Designing a minibinder against a Butyricimonas response regulator

The surface we are looking at is a stretch of beta strands and neighbouring loops, where hydrophobic side chains lie among polar and charged ones. It belongs to our target, a LytR/AlgR family response regulator transcription factor from Butyricimonas.

Here is the target sequence, which may be one domain of the protein: MEKNARGGSAPVRPARRINRGLFILNGECRQRYLYVDILLVEASRSYCHVYLKDGTRLTVTSPLLALERKLPWRLFARVHQSYLVNLLHVDAFFGTSVVRVGGKLIPVSKPNRKELLEVFNILEDTSKRSAKEEDKE

And here is the 64-residue minibinder we start from: QPLYEIEIEPIRELTEKEKKEYERAKRELEELVKKNNLKAAIALVAKIMEESNAFSFTLKYLKQ

Computed backbone of the complex, before any changes:
């Protein structure tokens, strides 16, 4: 008989999960906020501010890492030590170091800049100069 | 006649040093916005964000 390192068996089917949004305490209840409605999360010491499309700002008593782990990684990127942004709501780049998300200017840390640009469909510059001169990084 | 406004807000309660930084940043941004020098204003915003985690910045386009 083979020895079982875990000593037991897990359930044969996963728990049901509905993954359209995050439930956050808001007054008398935990309310679900749809991912599409969340613009970004901003760290403030032991608190975070969750910014919504409608201009609402929620304050949550969780660190940014906890929110990062709960939010879908395909949609929310940690672009800076203090910022988690919804990639669907990035609507402008100012060079490579600042993005706009729902009007807010969000810094992009150096390690994240190239990777972040690769997420999006970006029309190449049509200005015609020597490509080697323009591409000097 | 500026085309843009850049609003600076504290994210949290500021130290006395940060209050002075806030007032300085607000003045410098206002001057750059008056000149419609968005490139310089964004560069200043980026610099401030490198030096401090106390402030949030919002870019608004102004209607004529």
């Amino acid at each position: 008989m083979e020895k079982n390192a875990r000593g037991g068996s897990a359930p044969v089917r996963p728990a049901r999960r509905i993954n359209r949004g995050l439930f956050i305490l808001n007054g008398e209840c935990r309310q679900r906020y749809l991912y599409v409605d969340i613009l970004l999360v901003e760290a403030s010491r032991s608190y975070c501010h969750v910014y919504l499309k409608d201009g609402t700002r929620l304050t949550v008593t969780s660190p940014l890492l906890a929110l990062e782990r709960k939010l879908p990684w395909r949609l929310f990127a940690r672009v800076h030590q203090s910022y988690l942004v919804n990639l669907l709501h990035v609507d402008a780049f100012f060079g490579t170091s600042v993005v706009r998300v729902g009007g807010k200017l969000i810094p992009v840390s150096k390690p994240n800049r190239k990777e972040l640009l690769e997420v999006f469909n970006i029309l190449e510059d049509t200005s015609k100069r020597s490509a080697k001169e323009e591409d000097k990084e | 006649q500026p085309l843009y406004e850049i609003e600076i807000e504290p994210i949290r309660e500021l130290t006395e040093k940060e209050k002075k930084e806030y007032e300085r940043a607000k003045r410098e941004l206002e001057e750059l916005v008056k000149k419609n020098n968005l490139k310089a204003a964004i560069a200043l915003v980026a610099k401030i964000m490198e030096e401090s985690n106390a402030f949030s910045f919002t870019l608004k386009y102004l209607k004529q």

Every structure and binding effect we discuss is computed, not measured.

The binder's second strand pairs with the target backbone at G103 and L105, its second helix covers target F94, V98, L105 and P107, and a loop reaches target E42 and R45. We build each variant on the best design so far, the reference, and compare the two.

1. We begin with I42->K + N53->F + S56->G + F57->R. Binder I42, in the second helix, rests on target F94, V98 and L105, while loop residue N53 has no stable partner. In the second strand, S56 hydrogen-bonds to target K104, and F57 holds target L105 through both backbone and side chain. The variant is expected to be a much weaker binder, and it cannot be placed reliably on the target. Putting positive charges against a hydrophobic patch is a likely cause, though no mutation is tested alone.

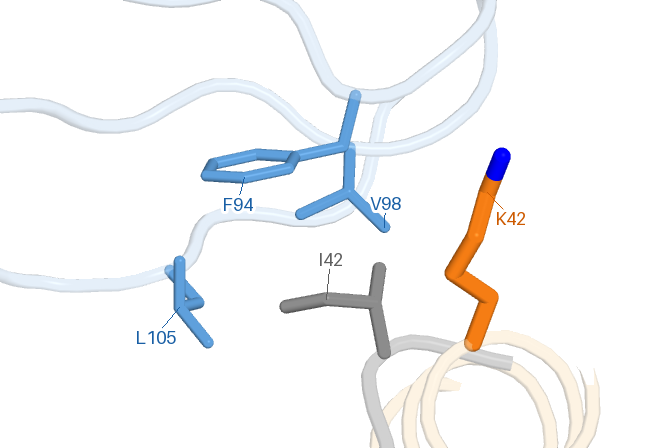
I42->K, overlaid on the earlier pose, with the old side chain gray, the new one orange, and target F94, V98 and L105 blue. The close-ups each come from a single predicted structure, whose polar contacts are dashed; the text counts only contacts that most of the models share.

2. Next comes R12->Q + N53->Q + F57->W + Y61->W. Binder R12, in a loop, sits near the similarly charged target R45, and N53 is unengaged. F57 lies on target L105, and its strand neighbour Y61 packs against and hydrogen-bonds to target R100. Predicted binding is about the same, so the reference stays. Q53 gains a hydrogen bond to target S82 and W57 preserves the old contacts, but Q12 and W61 only graze their partners. Gains and losses may cancel.

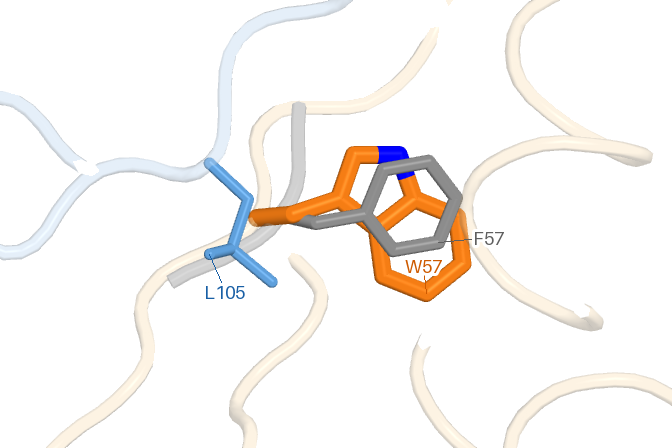
F57->W beside target L105.

3. L38->I changes a second-helix residue that just brushes target F94. We expect a comparable binder and keep the reference. I38 makes no lasting contact, and binder Y61 loses its hydrogen bond to target R100, which suggests that neither interaction contributes much.

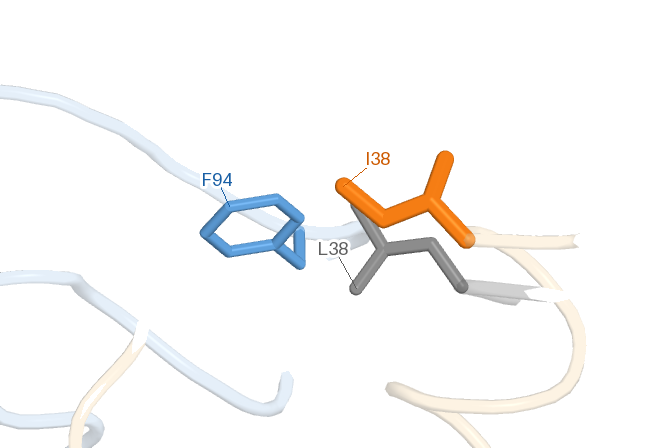
L38->I with target F94.

4. Now consider I11->K, at a loop position where isoleucine leans on target E42. This is expected to be a much stronger binder, and it becomes the reference. K11 forms a salt bridge with target E42 and a hydrogen bond to target Y83. Meanwhile, target R100 trades its hydrogen bond with binder Y61 for one with the backbone of binder L59. A long, positive side chain probably suits this acidic, polar spot better than a hydrocarbon does.

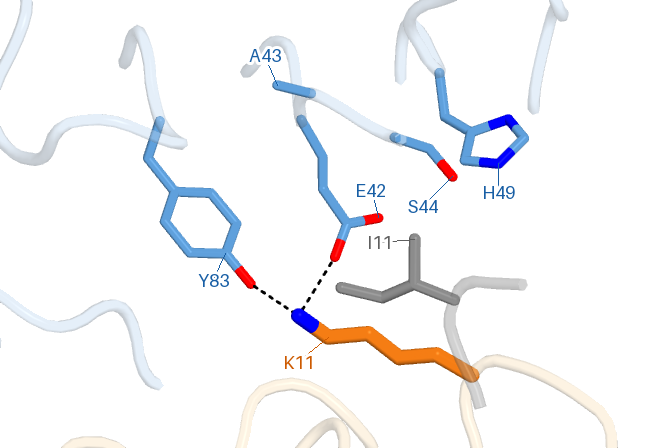
I11->K among target E42, A43, S44, H49 and Y83.

5. S56->P + F57->L + L59->F + Y61->P all fall in the second strand. S56 skims target K104, F57 pairs with target L105, and Y61 lies against target R100. L59 contacts target F94, R100 and L105 and pairs with target G103. The prediction is a far weaker binder, with no dependable bound arrangement. Proline lacks a backbone NH and fits strands poorly, so disrupted pairing is a plausible explanation.

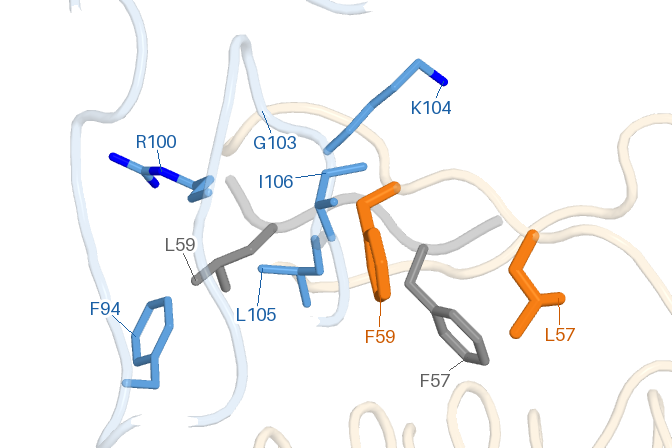
L59->F and F57->L, overlaid on the earlier pose, with target F94, R100 and G103 through I106.

6. Take M49->H + E50->N + F57->V + Y61->H. In the second helix, M49 touches target P107 and E50 has no regular partner; F57 and Y61 meet target L105 and R100, respectively. A much weaker binder is expected. The binder's new H49 reaches target Y83, P107 and the L105 backbone, V57 keeps the strand pairing, and H61 hydrogen-bonds to target R100. However, binder K11 shifts, losing its bonds to target E42 and Y83. That shift or the loss of hydrophobic bulk may outweigh the added contacts.

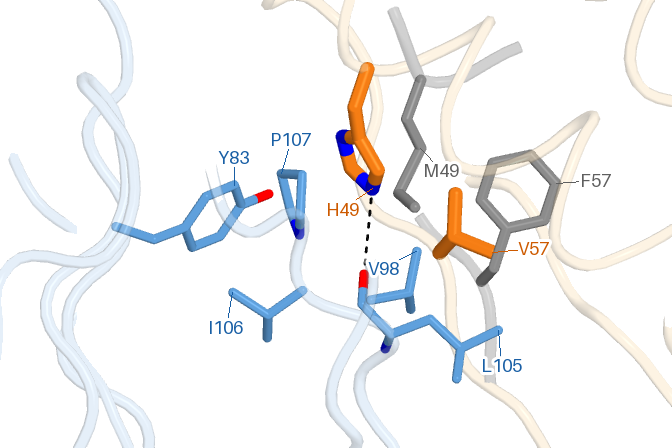
M49->H and F57->V with target Y83, V98, L105, I106 and P107.

7. In R12->Y + M49->F + N53->D + T58->D, loop residues R12 and N53 start without persistent contacts, M49 touches target P107, and strand residue T58 touches target G103. The variant is expected to be a stronger binder, so we carry all four mutations forward. Y12 lies against target R45, and F49 spreads across target Y83, L105 and P107. D53 hydrogen-bonds to target S82, and D58 forms a salt bridge with target K104. Binder K11 exchanges its bonds to target E42 and Y83 for hydrogen bonds to target A43 and S44. Broader packing and complementary charge may both help.

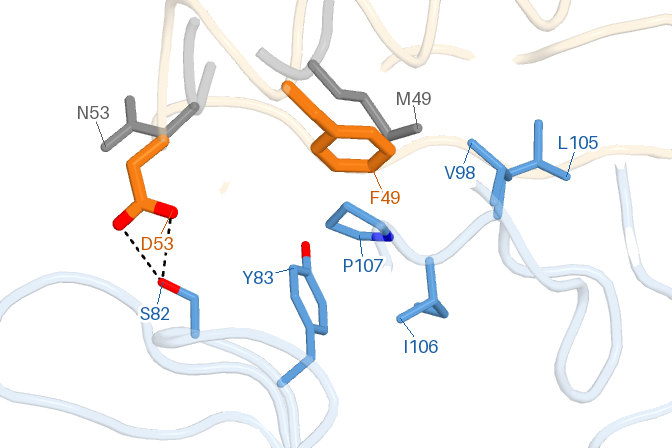
M49->F and N53->D with target residues including S82, Y83, L105 and P107.

8. K20->A shortens a first-helix residue that has no settled contact with the target. Expected binding is essentially unchanged, and we retain lysine. Alanine makes no contact either, consistent with a position outside the interface.

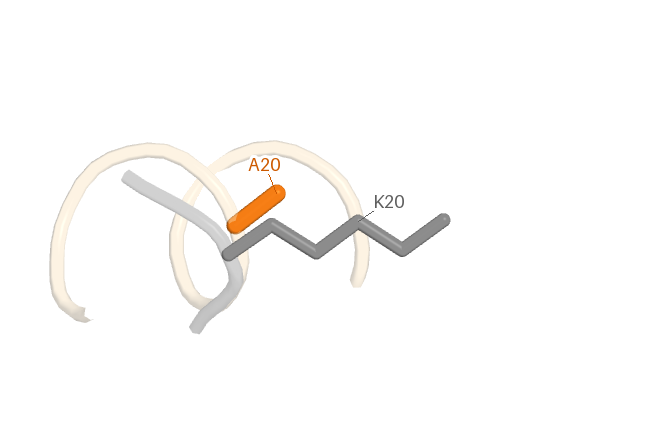
K20->A, with no target residue near enough to draw.

9. With V45->W, we replace a second-helix valine that sits against target L105. The result is expected to be a much weaker binder, and its position on the target is uncertain. Tryptophan is probably too large for the space between helix and target.

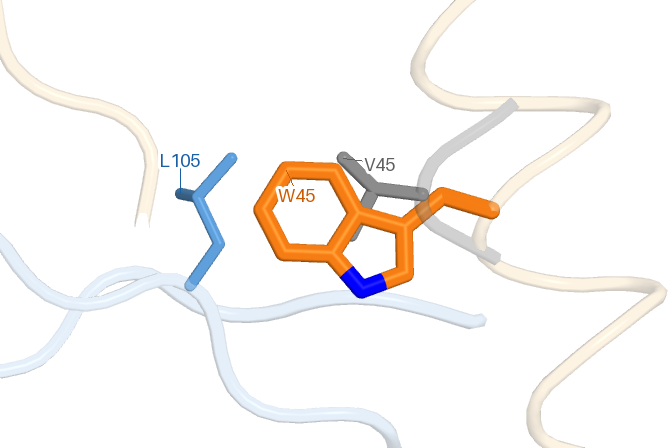
V45->W next to target L105.

10. E7->I + E16->P + E21->L + A25->S alters one first-strand residue and three in the first helix, none in sustained contact with the target. The variant is predicted to bind about as well as the reference, which stays. The new residues also remain unengaged, so these positions seem to matter little for recognition.

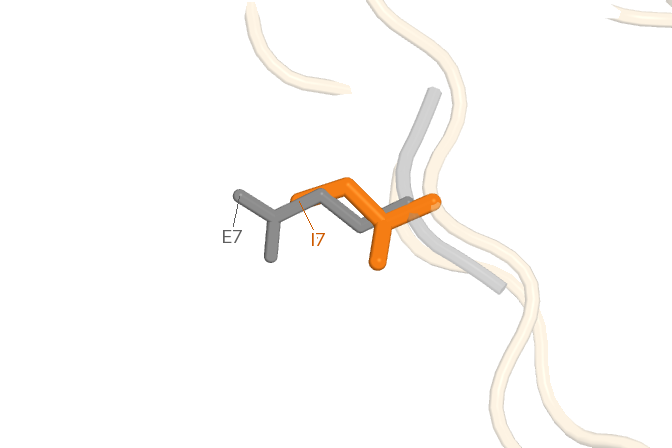
E7->I, with no target residue within drawing distance.

11. V45->L returns to the helix valine resting on target L105. Here we expect a much weaker binder. Leucine keeps that contact and also reaches target V98, so the contacts alone do not explain the drop. Together with the tryptophan result, it suggests that there is little room for anything larger than valine.

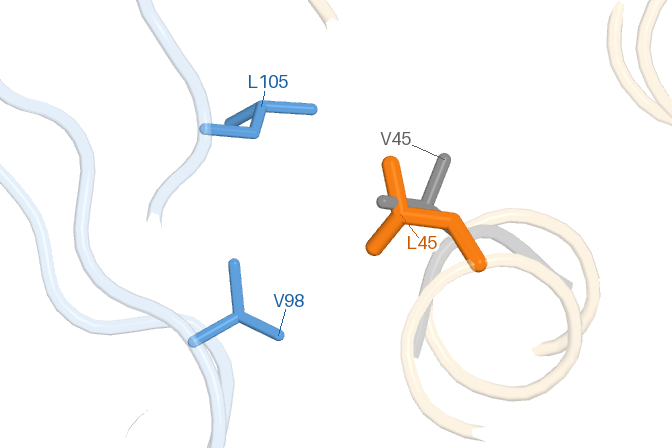
V45->L with target V98 and L105.

12. Y12->I swaps the loop tyrosine lying along target R45. This is expected to be a weaker binder. Isoleucine still touches the arginine, so the kind of contact may be what counts: an aromatic ring can stack against the flat, charged guanidinium group, as isoleucine cannot.

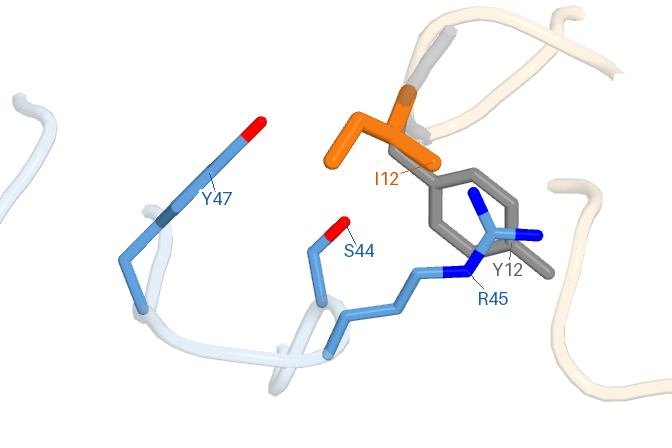
Y12->I near target S44, R45 and Y47.

13. We turn to K11->W + Y12->W + F55->L + L59->Y. In the loop, K11 engages target E42, A43 and S44, and Y12 meets target R45. In the second strand, F55 grazes target Y83, while L59 contacts target F94 and L105 and pairs with target G103. A far weaker binder is predicted, without a trustworthy placement. Crowding by the larger rings could be responsible, but we cannot single out one mutation.

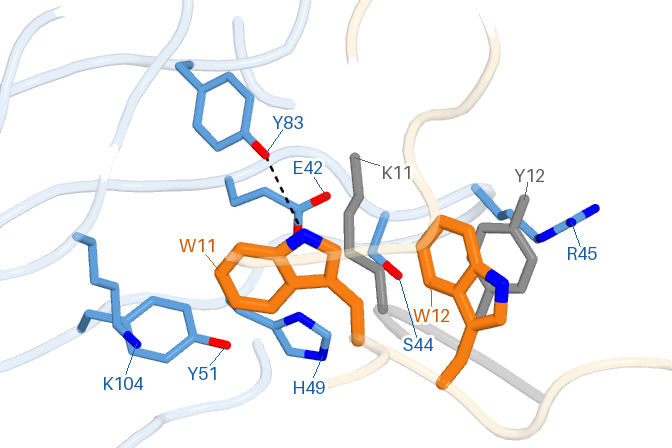
K11->W and Y12->W with target residues including E42, S44, R45 and Y83.

14. F49->M restores the starting residue where phenylalanine covers target Y83, L105 and P107. The variant is expected to be a weaker binder. Methionine keeps only target P107, and binder K11 stops packing against target S44. This isolates one mutation from variant 7 and supports a contribution from F49, probably through its wider hydrophobic coverage.

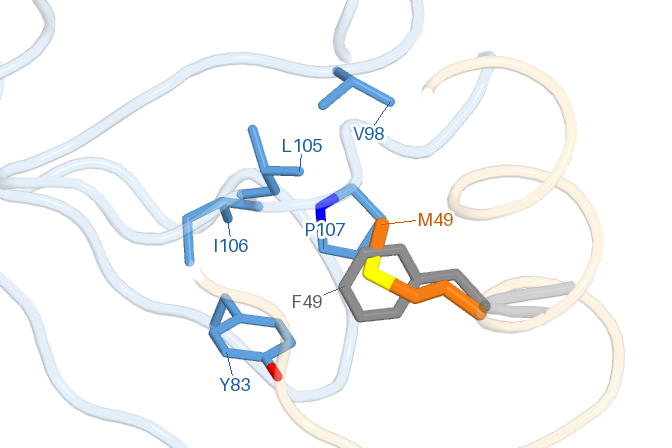
F49->M facing target Y83, V98, L105, I106 and P107.

15. K11->V replaces the loop lysine that lies against target E42 and S44 and hydrogen-bonds to target A43 and S44. We expect a weaker binder. Valine retains the packing and its backbone bond to target S44, but loses the bond to the target's A43 backbone; binder D53 also lets go of target S82. As the comparison with isoleucine suggests, lysine's reach and charged tip appear useful here.

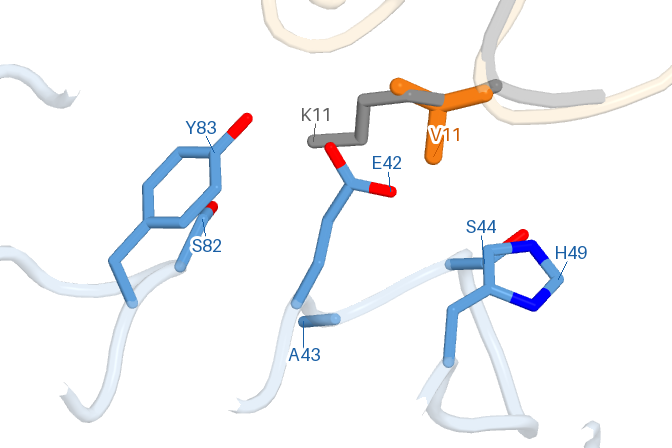
K11->V with target residues including E42, A43, S44 and S82.

16. F49->K puts lysine in place of the helix phenylalanine spanning target Y83, L105 and P107. It is expected to be a much weaker binder. K49 touches target Y83 and P107 and hydrogen-bonds to that tyrosine, but loses target L105. The new bond probably cannot repay the cost of placing a charge in hydrophobic surroundings.

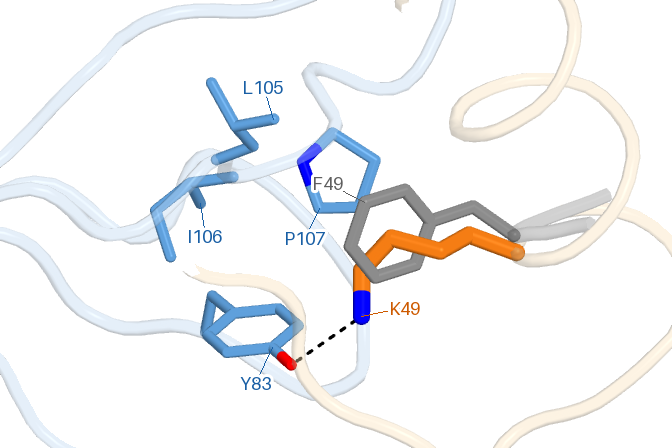
F49->K beside target Y83, L105, I106 and P107.

17. Now take K11->R + F49->S + F55->Q + L59->T. K11 meets target E42, A43 and S44, and F49 covers target Y83, L105 and P107. F55 lightly touches target Y83, and L59 engages target F94, G103 and L105. The prediction is a much weaker binder, with no well-defined complex. Replacing three hydrophobic residues with polar ones likely erodes the packing, and the arginine's own effect remains unknown.

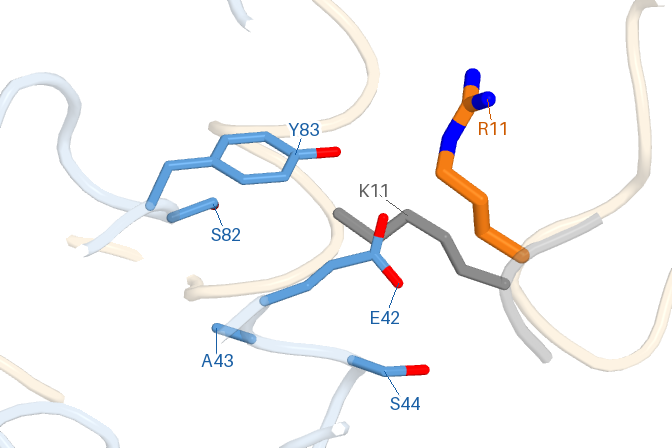
K11->R, overlaid on the earlier pose, with target E42, A43, S44, S82 and Y83.

The best design overall is variant 7, which carries I11->K + R12->Y + M49->F + N53->D + T58->D and is expected to be a much stronger binder than the starting design.

Here is its sequence: QPLYEIEIEPKYELTEKEKKEYERAKRELEELVKKNNLKAAIALVAKIFEESDAFSFDLKYLKQ

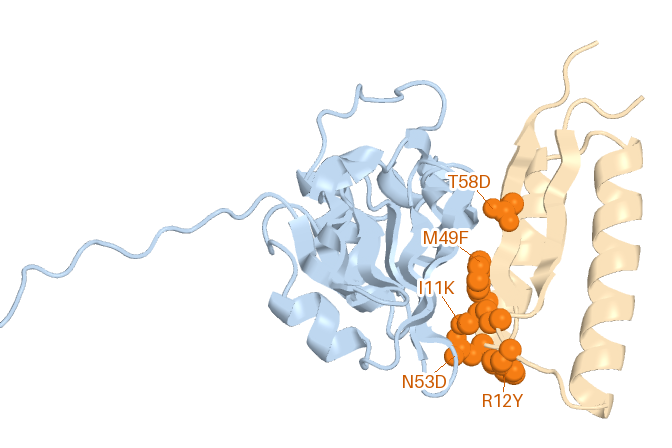
The whole final complex, with the target pale blue, the binder pale orange, and side chains that differ from the start as orange spheres.

So what does this target want from a binder? The predictions favor a closely fitted hydrophobic cluster around target L105, supplied by binder I6, I42, V45, F49, F57 and L59, with F57 and L59 also pairing with the target backbone. Single mutations argue for compact valine at binder position 45 and for phenylalanine over methionine or lysine at 49.

Around that cluster, the predictions favor lysine at binder position 11, beside target E42, A43 and S44, and tyrosine at 12, against target R45. Aspartates at binder positions 53 and 58 complement target S82 and K104, though neither is tested alone. The first-helix positions we sample appear tolerant. What the predictions advise against is extra bulk at binder position 45, charge at 49, and branched hydrocarbon side chains at 11 and 12. Less directly, the combined mutations warn against polar residues in the hydrophobic cluster and prolines in the pairing strand.